Q: The target is an EF-hand domain-containing protein from Bdelloidea.

Target sequence: MSSANEAANALPSNFDMNGLSKALSNPIQAFSMLDKNGDGRVTKEDLQSLLEQFGINGMAAKILSKYIFKQLDANGNGTIEPSDLVNAKGILSSLFKMKQGGGGF

Starting nanobody, numbered sequentially: EVQLVESGGGLVQPGGSLRLSCAASGRTSSIIAYGWFRQAPGKGRELVASIYSYEPSSYYPDSVEGRFTISRDNAKRMVYLQMNSLRAEDTAVYYCAALARLSIGRFRIYWGQGTQVTVSS

Modelled complex:
């Protein structure tokens, strides 16, 4: 099973993409929401917490945050750039399409 | 370290216009995005506009879309907020914000001290 398929299956069918998409389109607001401990870094755990805030259960949020973080952290340095969070919209959209298309209809 | 100083606030009648300015100084090359936030009495601070420093993309919440316009002049280190068709509910302290890179993987939001905008008859 590819990690993309696992992530797509974790995405809830009735997930509110619009709310999360708007939050991620504003890097200042997104960073403020993600940097809870004030250390200036955005980690996988921060992304997991954001997904939970938007209604994704803990296990699904862990699966999704791991996948999204890996896609955004292309250099493997353990952090993501606030500007990369704009790209998270595209990643989520791809997972949503994969979840719908994965069932064949 | 980045410093931000807002100006241009004041008293204006409903339906009027006002242009806010934000002067950035310090390590402005580290800035990846600018924003304007506002805080009305008894309310939390809310975004009203943001813009990337490296591309023209900008974002607005529905409450101000079509009425407010953010712009920037990187050469002058200036960010502007043009506010048109002002309403009483736009009354707030307006803050300029900058999201800056401190080092690889480390970022910080810098805030100005705010400028008061009052929309009243």

A: All structures and outcomes here are computed predictions, and none is a laboratory measurement.

Q: What does the binder mutation L99Q do?

A: It is predicted to diminish binding. In the parent sequence, L99 in CDR3 rests against the target's P27, I28, F31 and P82. A polar amide probably suits this hydrophobic patch poorly, though the variant cannot be placed reliably enough to show its contacts.

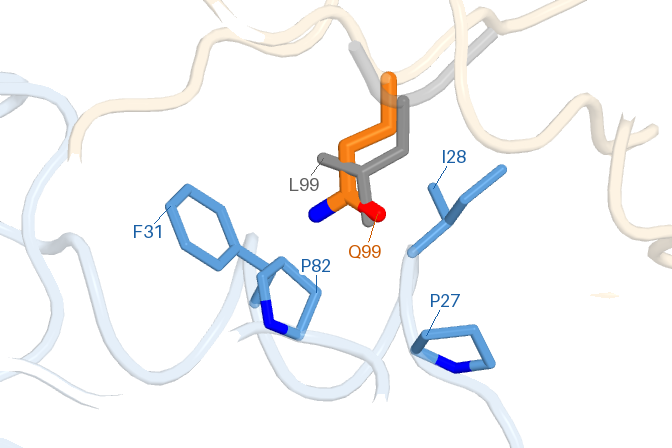
L99Q beside target P27, I28, F31 and P82, with the old side chain gray, the new one orange and target residues blue. Here and below, any dashes link polar atoms that lie close in one sampled model; the discussion ignores those that don't recur across predictions.

Q: And L99Y at the same position?

A: This too is predicted to diminish binding, and the binding arrangement is again uncertain. Tyrosine offers plenty of nonpolar surface, but its rigid ring and hydroxyl may not fit where leucine does. L99 stays.

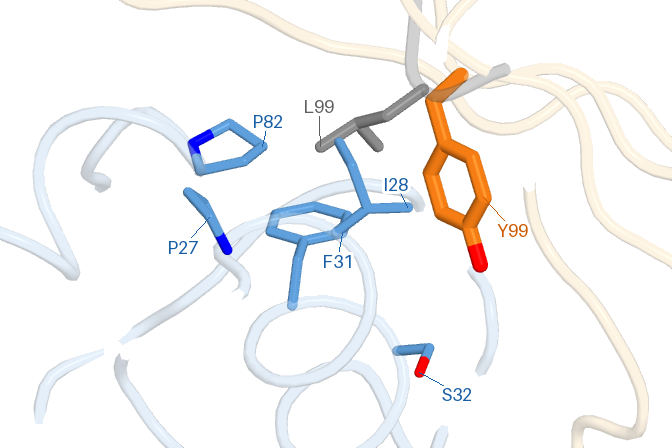
L99Y with target P27, I28, F31, S32 and P82.

Q: What about I31T with A33E, both in CDR1?

A: The pair is predicted to boost binding greatly and enters the parent sequence. Binder position 31 has no lasting target contact before or after. A33 only leans on target I28, whereas E33 keeps that contact and hydrogen-bonds to target N26 and the I28 backbone. A carboxylate is well suited to accepting such bonds, which plausibly outweighs the loss of binder L47's contact with N26 and Y59's with target S25. Still, the mutations come together, so neither gets sole credit.

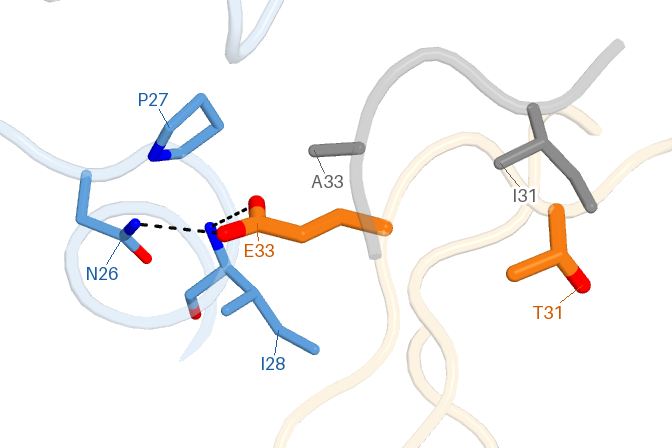
A33E and I31T, with target N26, P27 and I28.

Q: How does Y34F with F107W fare?

A: Predicted binding is essentially unchanged, so neither is kept. Either ring at position 34 in CDR1 just grazes target I28. In CDR3, W107 lies against target F31, E81 and P82 as F107 does, and keeps the backbone-to-backbone hydrogen bond with target G40. The larger ring seems tolerated. Binder L47 and Y59 gain contacts, without evident benefit.

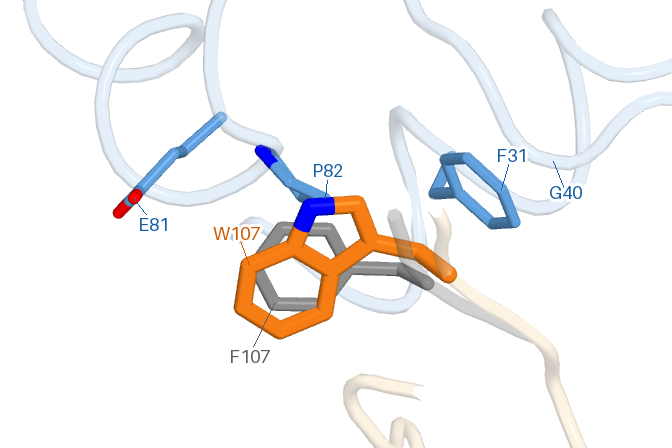
F107W with target F31, G40, E81 and P82.

Q: What happens with Y59K and L99I?

A: Together they are predicted to diminish binding sharply. In CDR2, Y59 rests on target N26, while K59 hydrogen-bonds to the backbone of target S25 instead. I99 still meets target I28, F31 and P82 but loses P27, perhaps because isoleucine branches nearer the backbone. Either change could be responsible, and a regained contact between binder L47 and N26 does not compensate.

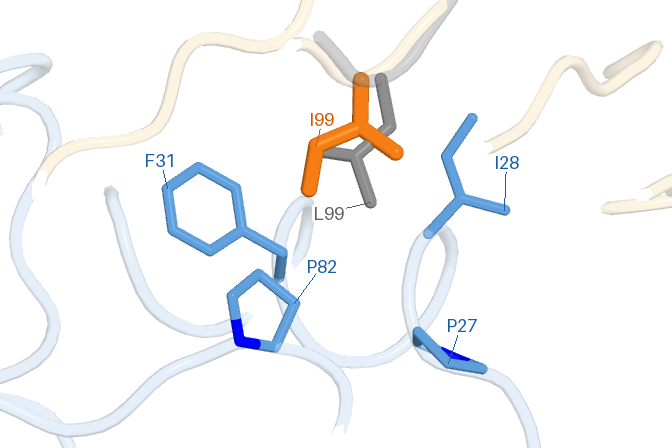
L99I with target P27, I28, F31 and P82.

Q: And G105I in CDR3?

A: This mutation is predicted to boost binding and is carried forward. G105 skims the target's loop residues G40, R41, T79 and E81, and I105 is similarly marginal, brushing N77 in place of E81. Elsewhere, binder L47 gains contact with target N26 and I28, and Y59 with target S25. Replacing a flexible glycine may steady CDR3, but the faint local contacts do not explain the gain.

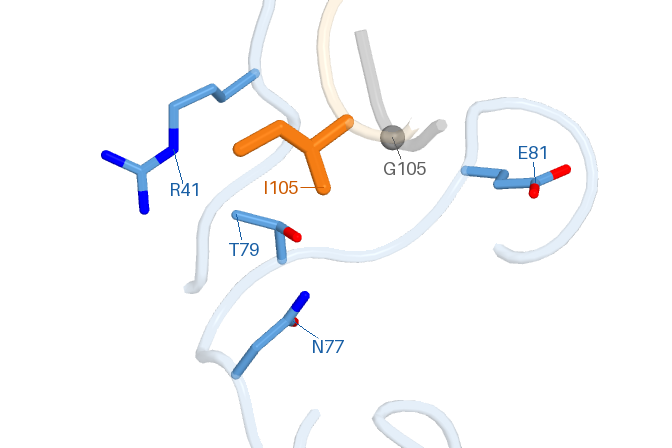
G105I with target R41, N77, T79 and E81.

Q: What does R101Y do?

A: It is predicted to diminish binding severely. R101 in CDR3 forms a salt bridge with target E81, which an uncharged tyrosine cannot make. Losing that pairing is a likely cause, although the variant has no dependable modelled position on the target.

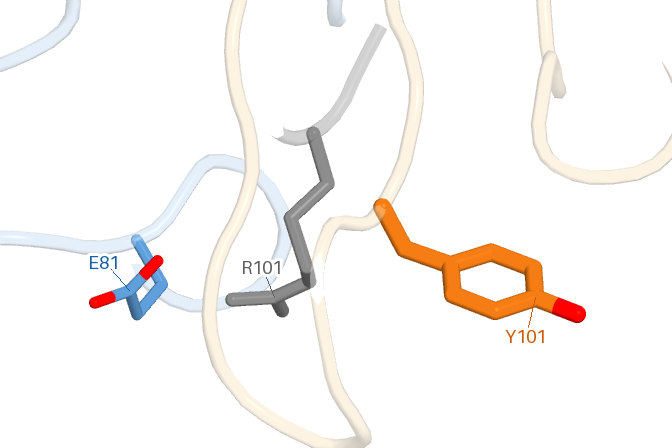
R101Y with target E81.

Q: How about A98G with I109F?

A: The variant is predicted to diminish binding greatly, and how it would sit is unclear. Both positions are in CDR3, where A98 grazes target I28 and I109 nestles against target I28, F31 and S32. Glycine might loosen the loop, or phenylalanine might crowd the target helix, but the effects cannot be separated.

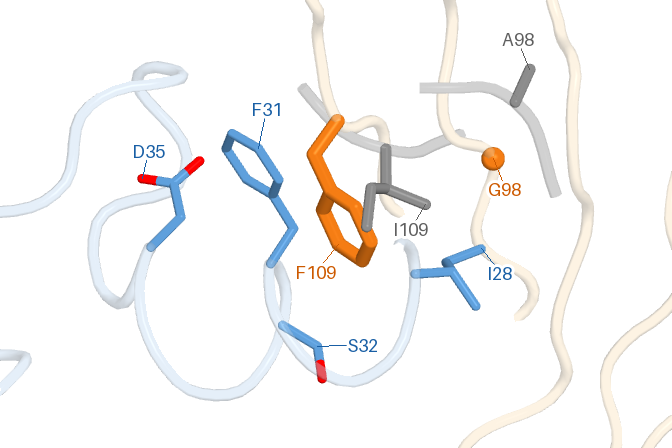
I109F and A98G, with target I28, F31, S32 and D35.

Q: What follows from Y52R in CDR2?

A: Arginine here is predicted to diminish binding. Y52 only brushes target P27 in this parent sequence, and R52 finds no lasting partner. Binder L47 also loses contact with target I28. A long, charged side chain may be unwelcome near this nonpolar patch, though the contacts give little explanation.

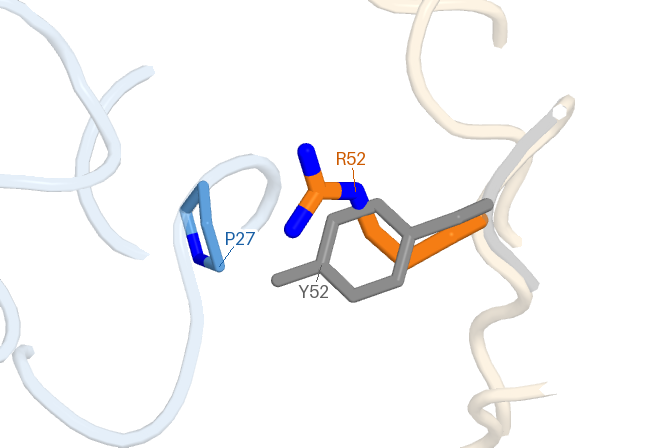
Y52R with target P27.

Q: And S50A with S58T, also in CDR2?

A: These are predicted to boost binding, and both join the parent sequence. S50 hydrogen-bonds to target N26, whereas A50 only lightly touches N26 and I28. Position 58 makes no sustained contact either way. With binder E33 already bonding to N26, the serine hydroxyl may be dispensable, but the gain cannot be assigned to either mutation.

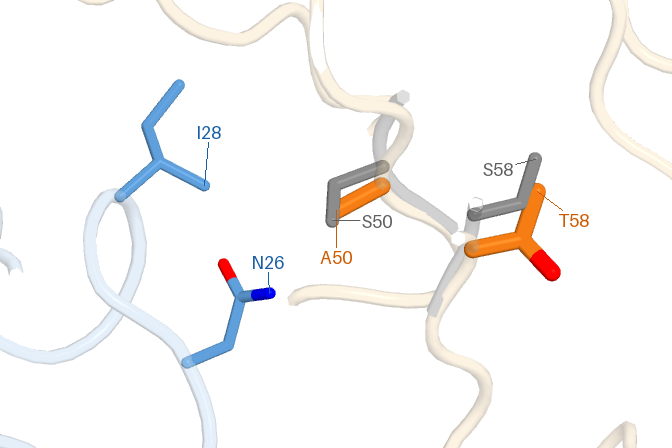
S50A and S58T, with target N26 and I28.

Q: What about I32L with I104P?

A: Binding is predicted to stay about level, and the parent sequence stands. Neither binder position 32 in CDR1 nor 104 in CDR3 holds a steady target contact before or after, which fits the lack of effect.

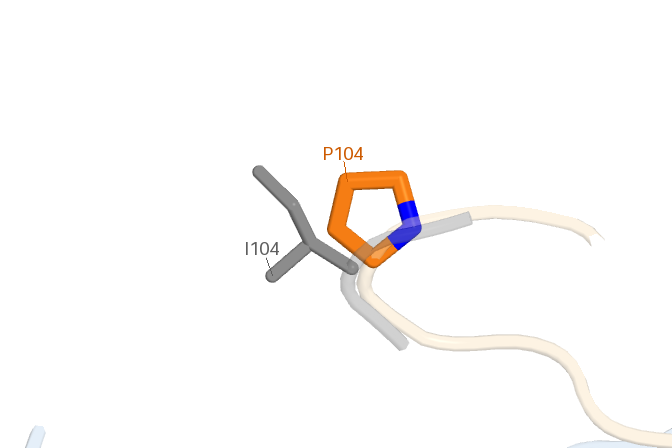
I104P, with no target residue near enough to be drawn.

Q: What does A50P do?

A: Proline is predicted to diminish binding markedly. It still grazes target N26 but no longer I28. Binder E33 loses its hydrogen bond to the I28 backbone, L47 loses I28, and F37 trades target S32 for Q29. Proline restricts the backbone and lacks an amide hydrogen, so it may distort the strand supporting this part of the interface.

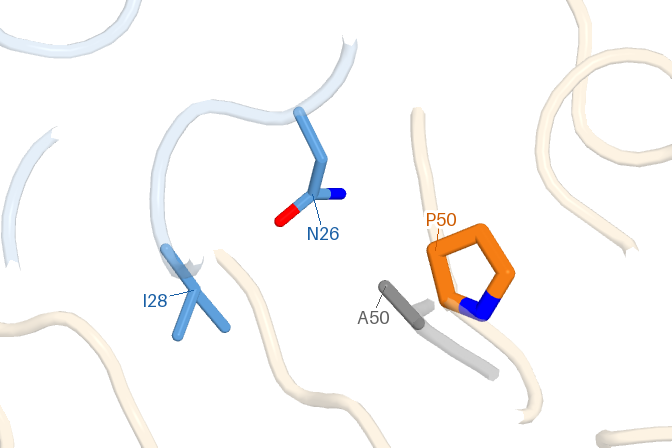
A50P with target N26 and I28.

Q: How does E33Y with I105G turn out?

A: The combination is predicted to diminish binding steeply. Y33 lies against target P27 and I28 but makes none of glutamate's hydrogen bonds. Binder Y52 and L99 both lose P27, as though the ring displaces them, while F37 picks up target Q29. G105 gains a backbone hydrogen bond to target R41, yet it undoes an earlier favorable mutation, so both changes may contribute.

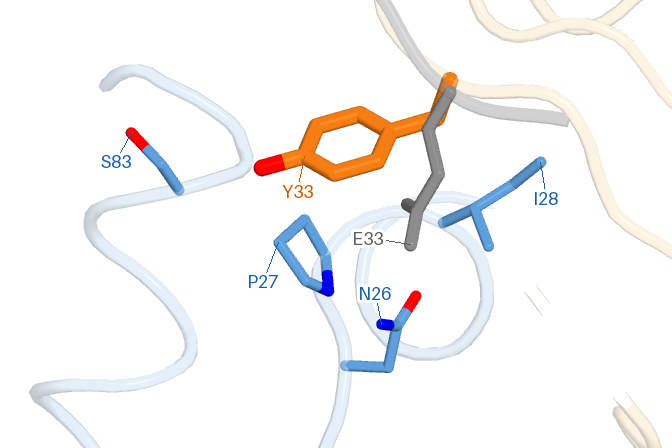
E33Y with target N26, P27, I28 and S83.

Q: And E33Y paired with S53G?

A: This variant is also predicted to diminish binding, though less drastically. Position 53 in CDR2 has no steady contact in either form. Y33 again trades hydrogen bonds for contact with target P27, which binder Y52 and L99 again lose. A new salt bridge from binder E46 to target K22 does not make up for it, nor do contacts from F37 to target Q29 and W111 to target S32. The repeated pattern suggests that tyrosine suits position 33 poorly.

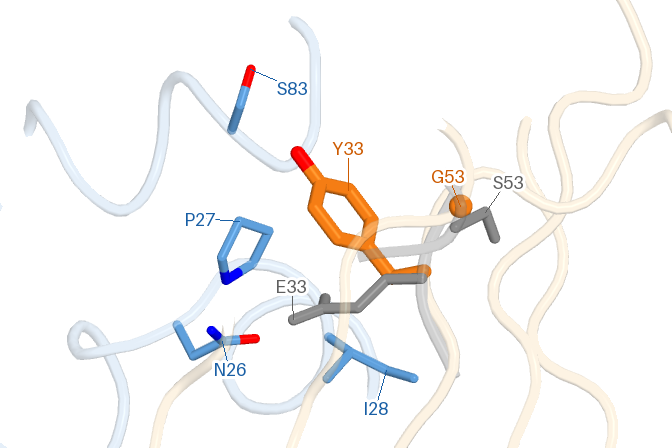
E33Y and S53G, with target N26, P27, I28 and S83.

Q: What about Y52F with L99V?

A: They are predicted to diminish binding heavily, leaving the placement in doubt. In the parent sequence, both Y52 and L99 rest on target P27. Phenylalanine keeps the ring, while the shorter valine may fail to span the patch from P27 to P82. That would fit the other replacements of L99, but Y52F could share the blame.

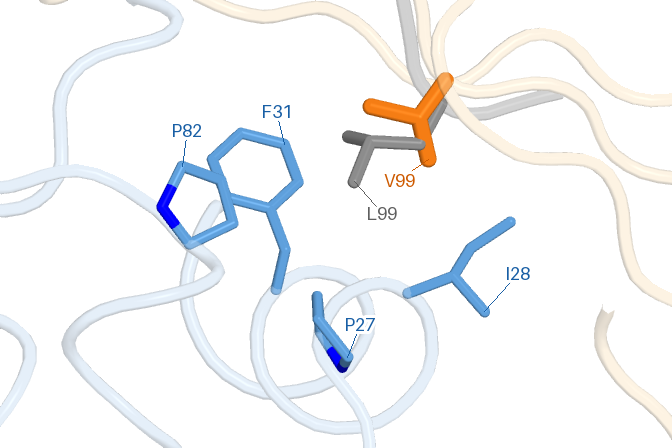
L99V, laid onto the parent's pose, with target P27, I28, F31 and P82.

Q: And I32L with Y52N?

A: No real change in binding is predicted, so neither is adopted. Binder position 32 still has no stable contact, and N52 gives up tyrosine's contact with target P27. That contact appears expendable, so the earlier result with arginine probably reflects something besides the missing ring.

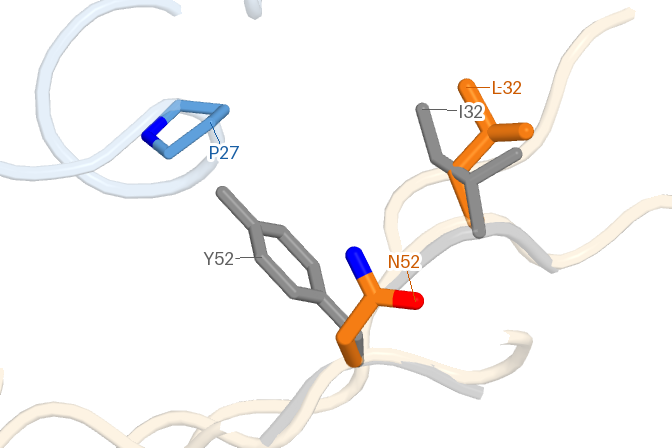
Y52N and I32L, with target P27.

Q: What happens with E33A and A50S?

A: Restoring these starting residues is predicted to diminish binding substantially. A33 still touches target I28 but loses the hydrogen bonds to its backbone and to N26. S50 bonds to N26 again, apparently an inadequate substitute. Binder F37 also loses target S32, and L47 loses I28 and Q29. This supports E33 and A50 as a pair without separating their roles.

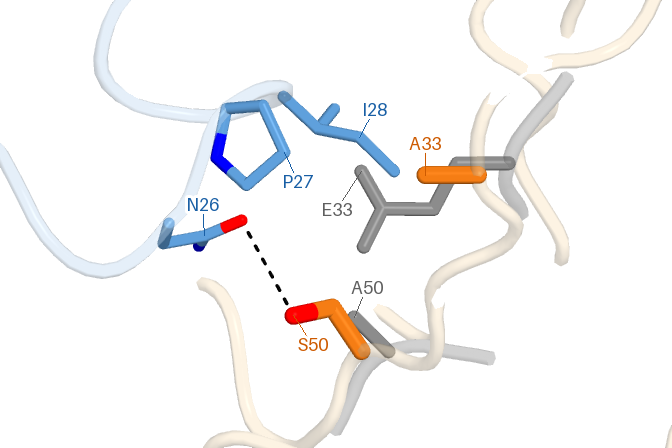
E33A and A50S, with target N26, P27 and I28.

Q: How about R101K with I109D?

A: The pair is predicted to diminish binding strongly, and no trustworthy arrangement emerges. Lysine keeps the positive charge but may not reproduce arginine's salt bridge with target E81. Aspartate puts a charge where isoleucine covers target I28, F31 and S32, which is probably costly. Either could account for the loss.

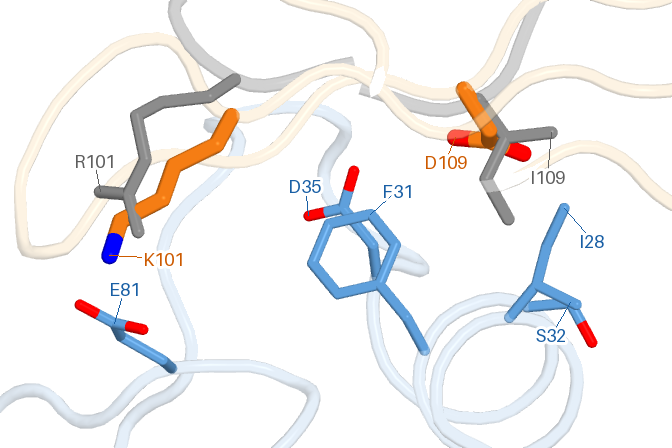
I109D and R101K, laid onto the parent's pose, with target I28, F31, S32, D35 and E81.

Q: Which design is best overall?

A: It carries I31T, A33E, S50A, S58T and G105I, and these are predicted to boost binding greatly over the start. Its modelled interface is moderately confident.

Final sequence: EVQLVESGGGLVQPGGSLRLSCAASGRTSSTIEYGWFRQAPGKGRELVAAIYSYEPSTYYPDSVEGRFTISRDNAKRMVYLQMNSLRAEDTAVYYCAALARLSIIRFRIYWGQGTQVTVSS

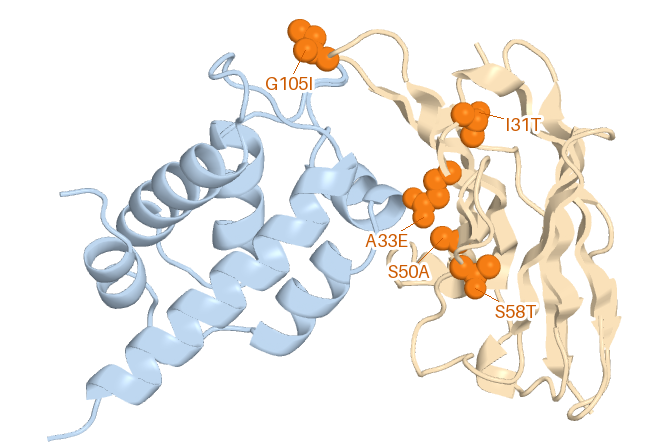
The final complex, with the target pale blue, the binder pale orange and side chains that differ from the start as orange spheres.

Q: What does this target want from a binder?

A: The predictions favor close nonpolar cover of the target's helical P27, I28, F31 and P82, with polar partners around it. On the binder, that means leucine at 99, isoleucine at 109 and an aromatic residue at 107, either phenylalanine or tryptophan. Framework F37 and L47 add cover on target I28, and Y59 lies against target S25 and N26.

For the polar partners, they favor binder E33 bonding to target N26 and the I28 backbone, with a small alanine at 50, and binder R101 pairing with target E81. The binder's backbone at 107 bonds to target G40. Isoleucine is preferred over glycine at binder position 105, for reasons that remain unclear.

The predictions argue against glutamine or tyrosine at 99, tyrosine at 101, proline at 50 and arginine at 52. Tyrosine at 33, isoleucine or valine at 99, and phenylalanine or aspartate at 109 also look unfavorable, though each appears only alongside another mutation.